A lone tryptophan sits at one end of the binding site on this target, a Vibrio glycosyltransferase or perhaps one domain of it. Beside the helix that carries it run an exposed strand edge and a stretch of mostly nonpolar side chains.

Target sequence: RFEGLPMAALEAMARGVVVISLKVGRLPDIIQTGNNGFIADDVPALALNLQHWMAMEKSQQERIRENARQTIVEQFSTESVIPVLLTQ

Starting minibinder, 65 residues: MSDEIEVEFGGKKVKIEVISPDTLKVTVDGEVIIVIVPKGSAKKAARELAEHLRELAEEEKEEES

This is the structural model for those sequences.
Amino acid sequence: RFEGLPMAALEAMARGVVVISLKVGRLPDIIQTGNNGFIADDVPALALNLQHWMAMEKSQQERIRENARQTIVEQFSTESVIPVLLTQ
Amino acid sequence: MSDEIEVEFGGKKVKIEVISPDTLKVTVDGEVIIVIVPKGSAKKAARELAEHLRELAEEEKEEES
Repeated sequence: RFEGLPMAALEAMARGVVVISLKVGRLPDIIQTGNNGFIADDVPALALNLQHWMAMEKSQQERIRENARQTIVEQFSTESVIPVLLTQ
Repeated sequence: MSDEIEVEFGGKKVKIEVISPDTLKVTVDGEVIIVIVPKGSAKKAARELAEHLRELAEEEKEEES
């Protein structure tokens, strides 16, 4: 179920848009920093995560974007509650 | 009043926009990054993020001495 998951984050991940987030709701349960997005404890850590993202090679950035999409497909595609996110 | 902030960081133009009470849209040379913060804190977080990016940019210049 997607309770406690900000819809903007789910929409971004489904589109392959990287999410760099504070610990909001259940996002730490689905985002693994450096794999499919980034979770930070506070705003200074958000800035460091953005710096890290910007310094990554494009191939690693693309892997993270694809991992984010796969997270949505794998965790939410078997639940009919978000099919519209996957058709975008 | 617009809640957009622009910062130069890493030789790139970083734009921070508040698009909802819990969401920032950060654009780096046209690439979009979504930032999620606690609901109601987006405006404060945008200002703080910009300030910390500026601090990091200044620290990078000092490291090259």

Every structure and outcome here is a computer prediction, and none has been measured.

The binder lays its fourth strand along the target's strand edge, with Ile34 and Ile36 making backbone hydrogen bonds to target Val18, Ile20 and Leu22. The binder's helix sets Leu49, Leu53 and Leu56 around target Ala47, while binder Ile33 meets the tryptophan, target Trp53. Each design is built on and compared with the reference, the best design so far, which at first is the starting sequence. Swaps always name binder residues.

Val35Met with Leu53Tyr makes predicted binding weaker. On the fourth strand, Met35 trades target Leu46 for Ile20 and Leu50. On the helix, Tyr53 keeps the leucine's partners, reaches target Gln51 and hydrogen bonds to the backbone of target Ala47, but binder Leu56 loses target Ala47 and Leu48. The ring may be propping the helices apart.

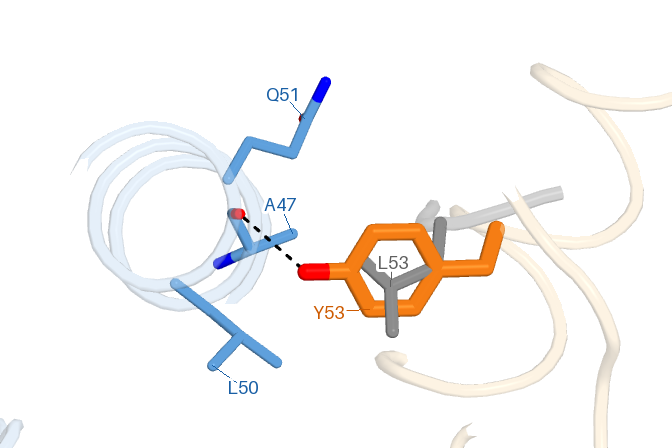
Leu53Tyr is shown with the old side chain in gray, the new one in orange, and target Ala47, Leu50 and Gln51 in blue. The close-ups each come from a single predicted structure, whose polar contacts are dashed; the text counts only contacts that most of the models share.

Consider the helix swaps His52Trp and Glu60Pro, which together leave predicted binding about where it was. Trp52 rests on target Pro44 as the histidine does, and Pro60 gives up a hydrogen bond to target Gln51, which suggests that this bond is dispensable. Neither swap is kept.

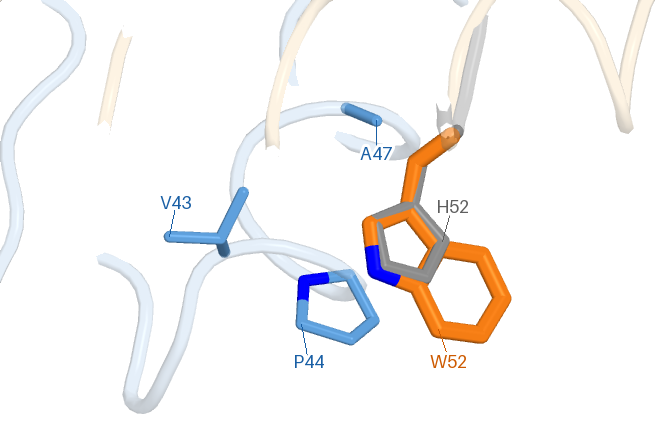
His52Trp is shown beside target Val43, Pro44 and Ala47.

When Phe9Tyr and Ile34Asn are modeled, the complex is essentially unaffected, and the reference stands. Tyr9, on the first strand, adds a hydrogen bond to target Gln51. Asn34 still touches target Ala12, adds Val17 and preserves the strand pairing. Backbone bonds need no particular side chain, which may explain this tolerance.

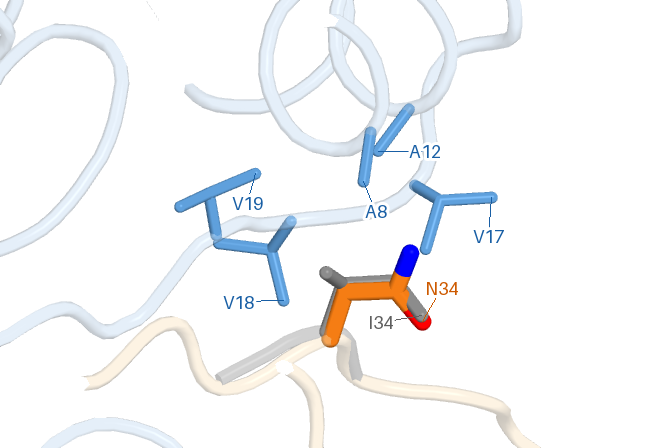
Ile34Asn is shown near target Ala12, Val17 and Val18.

With Val28Phe and Leu53Tyr in place, the target is predicted to be engaged less well than by the reference. Phe28, on the third strand, meets target Met54 just as valine does. Tyr53 again bonds to target Ala47, binder Leu56 again loses its partners, and binder Glu60 releases target Gln51. The repetition points to the tyrosine, although it is not tested alone.

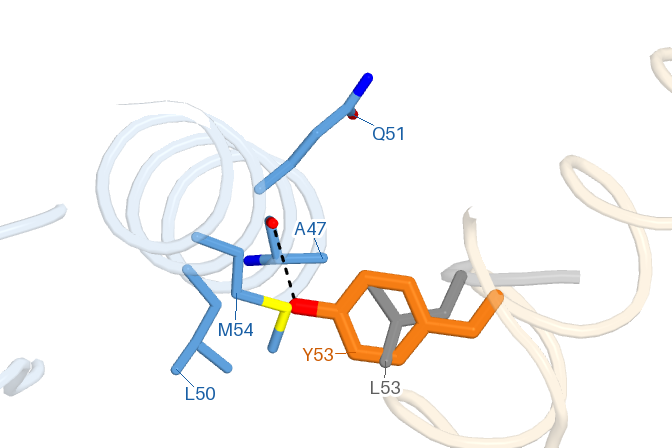
Leu53Tyr is shown among target Ala47, Leu50, Gln51 and Met54.

The binder is altered by Ile36Val and Leu53Arg, and its modeled grip loosens. The shorter Val36 keeps its backbone bonds but no longer nestles against target Ala8 and Ser21. Arg53 finds no lasting partner where leucine covers target Ala47 and Leu50, a nonpolar patch that probably suits a charge poorly.

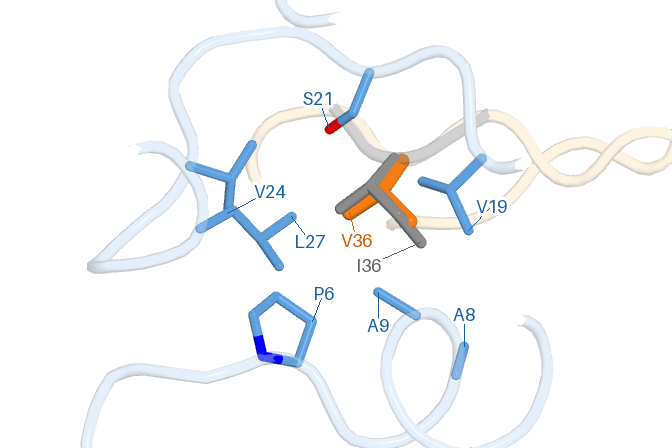
Ile36Val is shown with target Pro6, Ala8, Ala9, Ser21, Val24 and Leu27.

Val28Ile with Leu49Met makes no real difference to predicted binding. Both residues keep their old partners and also reach target Leu50, from the third strand and the helix respectively. Added contact need not mean improvement, and the pair is dropped.

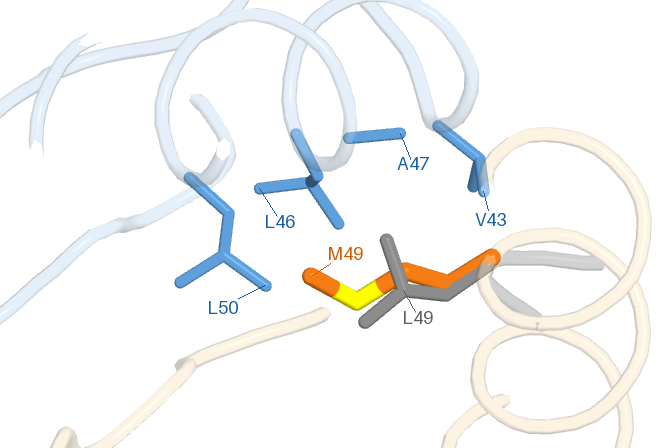
Leu49Met is shown beside target Leu46, Ala47 and Leu50.

Consider Ile33Phe, Ile34Trp and Ile36Tyr, which together worsen predicted binding greatly. Phe33 loses target Val18, and Tyr36 loses target Ala8 and Val24 while bonding to the backbone of Ala9. Trp34 forfeits the backbone bonds to target Val18 and Ile20. So much aromatic bulk likely keeps the strands from closing together.

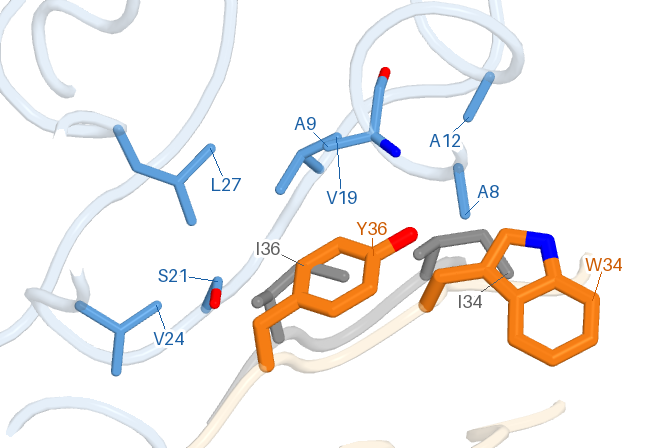
Ile36Tyr and Ile34Trp are shown with target Ala9, Ala12, Val19 and Leu27.

When Val32Leu, His52Leu and Leu53Gln are modeled, the complex is destabilized. Leu32 stays on target Val17, and Leu52 spreads from target Pro44 onto Val43 and Ala47. Gln53 exchanges nonpolar contact for a hydrogen bond to target Ala47, while binder Leu56 loses that alanine and binder Glu60 loses target Gln51. The new bond may not repay the cost of burying a polar group.

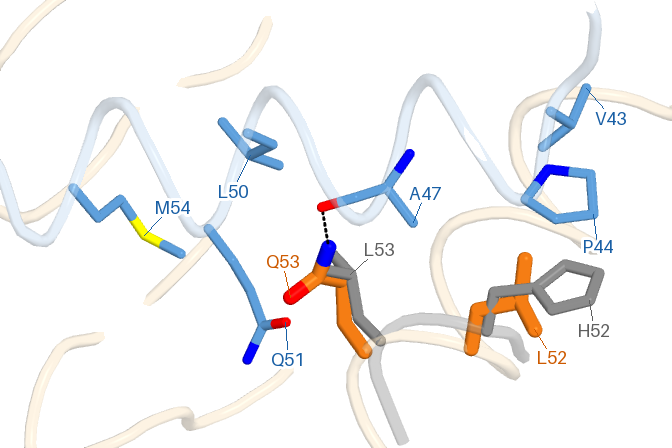
His52Leu and Leu53Gln are shown along target Val43, Pro44, Ala47 and Leu50.

With Ile33His and Ile36Val in place, predicted engagement falls below that of the reference. His33 gains a hydrogen bond to target Trp53 but leaves Ile20, and Val36 draws back from target Ala8 and Ala9. Thinner nonpolar cover along the strand is a plausible cause.

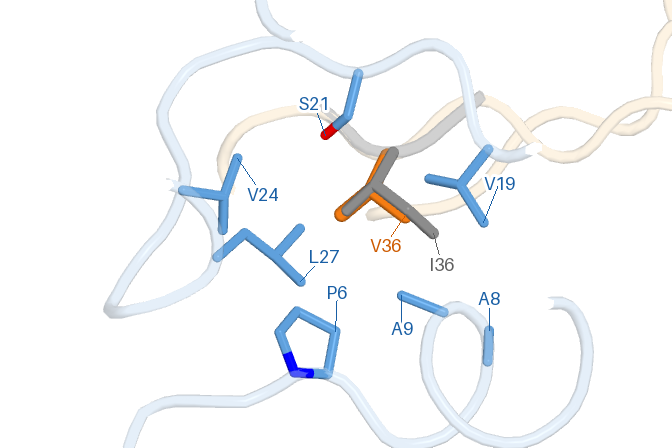
Ile36Val is shown near target Pro6, Ala8, Ala9, Val24 and Leu27.

The binder takes on Glu31Asp, Ile34Lys and Glu48Asp. Its computed grip stays much as it was, so the reference is unchanged. Asp31, on the fourth strand, loses the salt bridge to target Arg65, while Asp48 on the helix still meets target Val43. Lys34 behaves like the earlier asparagine, keeping the backbone bonds and touching target Ala12 and Val17.

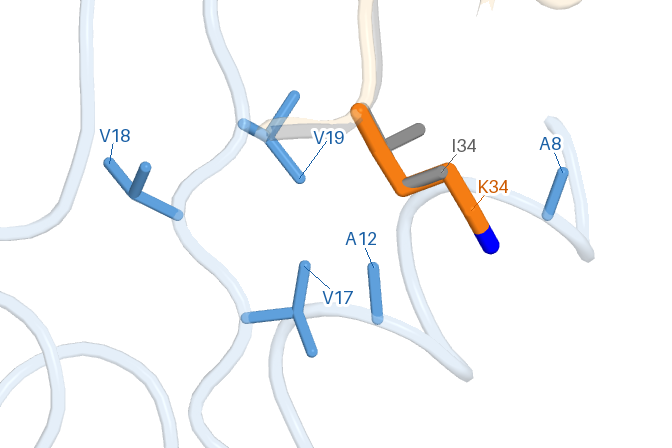
Ile34Lys is shown beside target Ala12, Val17 and Val18.

Glu48Asp with Leu53Met leaves predicted binding about the same, and neither is kept. Asp48 remains on target Val43, and Met53 loses target Ala47 but holds Leu50. A flexible nonpolar chain seems an acceptable substitute for leucine here.

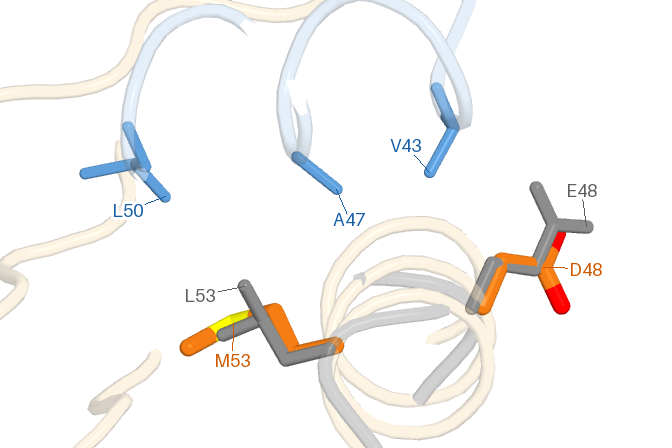
Leu53Met and Glu48Asp are shown with target Val43, Ala47 and Leu50.

Consider Gly11Asp, Pro38Arg and Leu53Val, which together improve predicted binding and become the new reference. Loop position 11 has no stable target contact before or after. Arg38, in another loop, only grazes target Leu22 and Val24, where proline sits snugly, and Val53 likewise recedes from target Ala47 and Leu50. Binder Val26 now reaches target Leu50, while binder Ile36 loses its hydrogen bond to target Ser21. These contacts do not explain the gain.

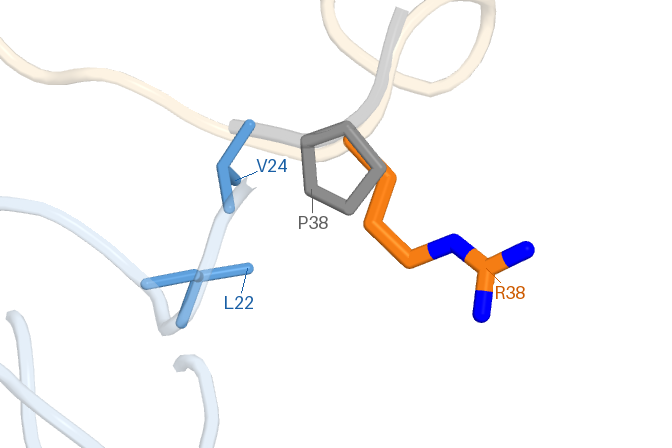
Pro38Arg is shown next to target Leu22 and Val24.

When Ile36Arg, His52Trp and Leu56Ser are modeled on this reference, the complex is severely destabilized. Arg36 keeps the strand pairing but loses target Ala9 and brings a charge among Pro6, Val24 and Leu27. Ser56 hydrogen bonds to target Gln51 but abandons Ala47 and Leu48, although Trp52 picks up that alanine. Since Trp52 was tolerated earlier, the two polar replacements are the likelier causes.

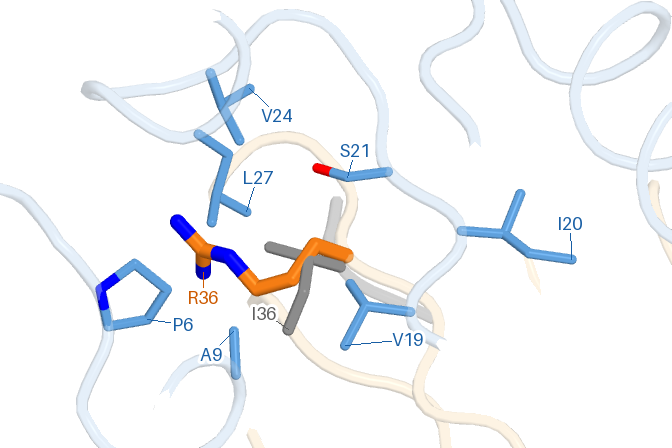
Ile36Arg is shown among target Pro6, Ala9, Val24 and Leu27.

With Asp3Leu and Val35Met in place, the target is predicted to be engaged better than by the reference, and both swaps are carried forward. Position 3, on the first strand, has no lasting target contact in either form. Met35 keeps target Leu46 and extends to Ile20 and Leu50, bridging the target's strand and helix. Binder Glu31 gains a hydrogen bond to target Trp53, and binder Ile36 trades a backbone bond with target Ile20 for one with Ser21. The methionine is the more evident contributor, perhaps masked earlier by Tyr53, but it is not isolated.

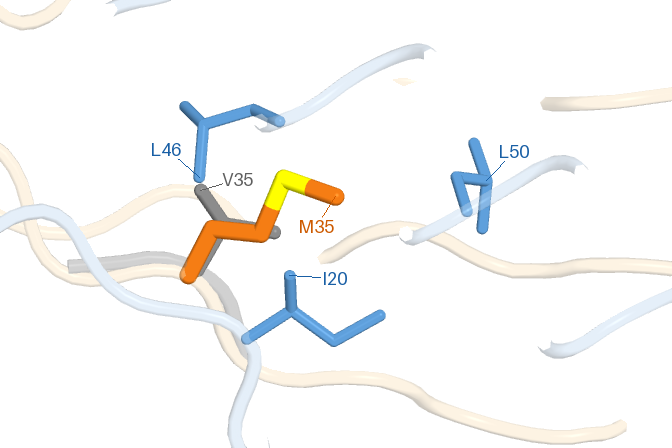
Val35Met is shown with target Ile20, Leu46 and Leu50.

The binder is altered by Asp22Asn and Ile36Val. Its predicted grip is about unchanged, and the reference stands. Loop residue 22 only brushes target Pro6 either way. Val36 loses target Ala9 but retains Pro6, Val24, Leu27 and its backbone bonds. The earlier setbacks with Val36 may therefore owe more to the accompanying swaps.

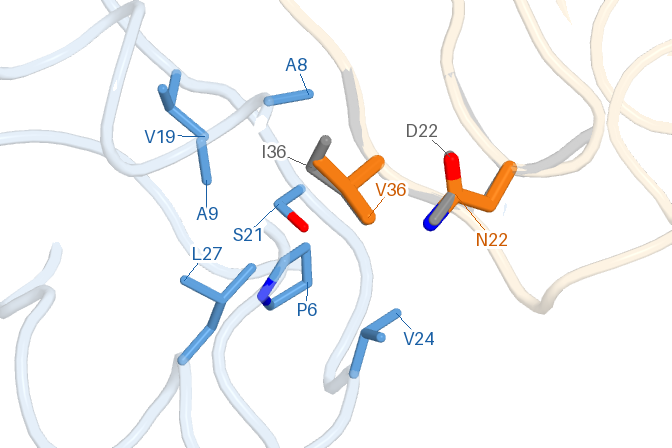
Ile36Val and Asp22Asn are shown near target Pro6, Ala9, Val24 and Leu27.

Thr23Ile, Ile34Val and Val37Trp make predicted binding far weaker. Residue 23, on the third strand, still only skims target Ala8, and Val34 keeps the isoleucine's contacts. In the loop, Trp37 adds target Val43 to Leu22, while binder Glu31 loses its bond to target Trp53 and binder Val32 leaves target Val17. The large ring may shift the strand, but the contacts hardly account for so large a drop.

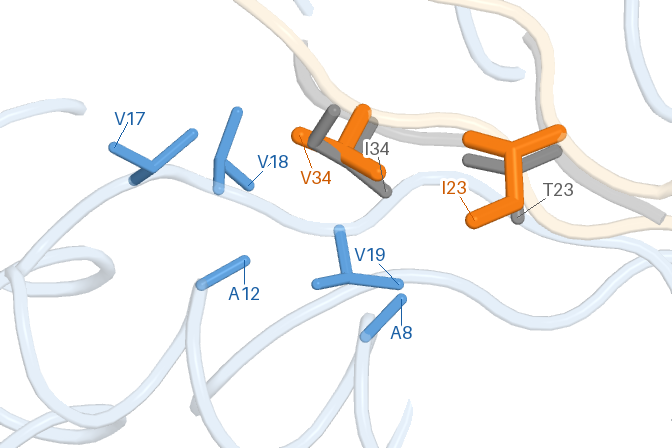
Ile34Val and Thr23Ile are shown beside target Ala8, Ala12 and Val17.

The best design overall carries Asp3Leu, Gly11Asp, Val35Met, Pro38Arg and Leu53Val. It is predicted to bind better than the start, and its interface is modeled with confidence.

Final sequence: MSLEIEVEFGDKKVKIEVISPDTLKVTVDGEVIIMIVRKGSAKKAARELAEHVRELAEEEKEEES

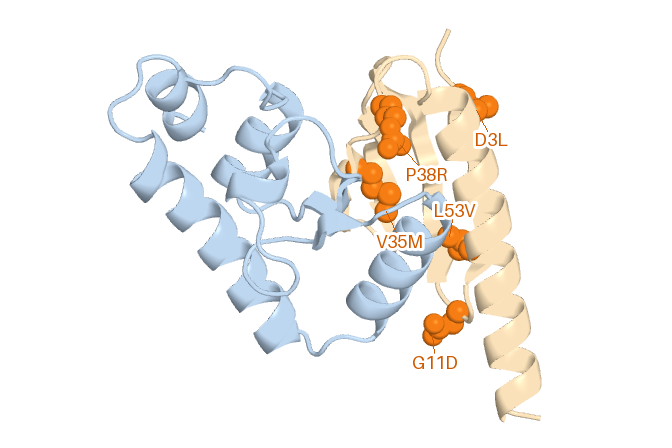
The whole final complex is shown with the target in pale blue, the binder in pale orange, and the side chains that differ from the start as orange spheres.

For this target, the predictions favor a binder strand whose backbone pairs with target Val18, Ile20 and Leu22 through positions 34 and 36. They favor nonpolar, nonaromatic side chains around that pairing: isoleucine at 33 against target Trp53, methionine at 35 reaching target Ile20, Leu46 and Leu50, and isoleucine at 36 among target Pro6, Val24 and Leu27, where valine can be tolerated. Position 34 also accepts asparagine or lysine. On the binder's helix, they favor leucine or methionine at 49, leucine at 56, and valine, leucine or methionine at 53.

The predictions disfavor designs that crowd aromatic rings onto the pairing strand or position 37, put tyrosine, arginine or glutamine at 53, or make 33, 36 or 56 polar. Because the swaps come in groups, each of these preferences is an inference, but a new hydrogen bond repeatedly fails to make up for lost nonpolar contact.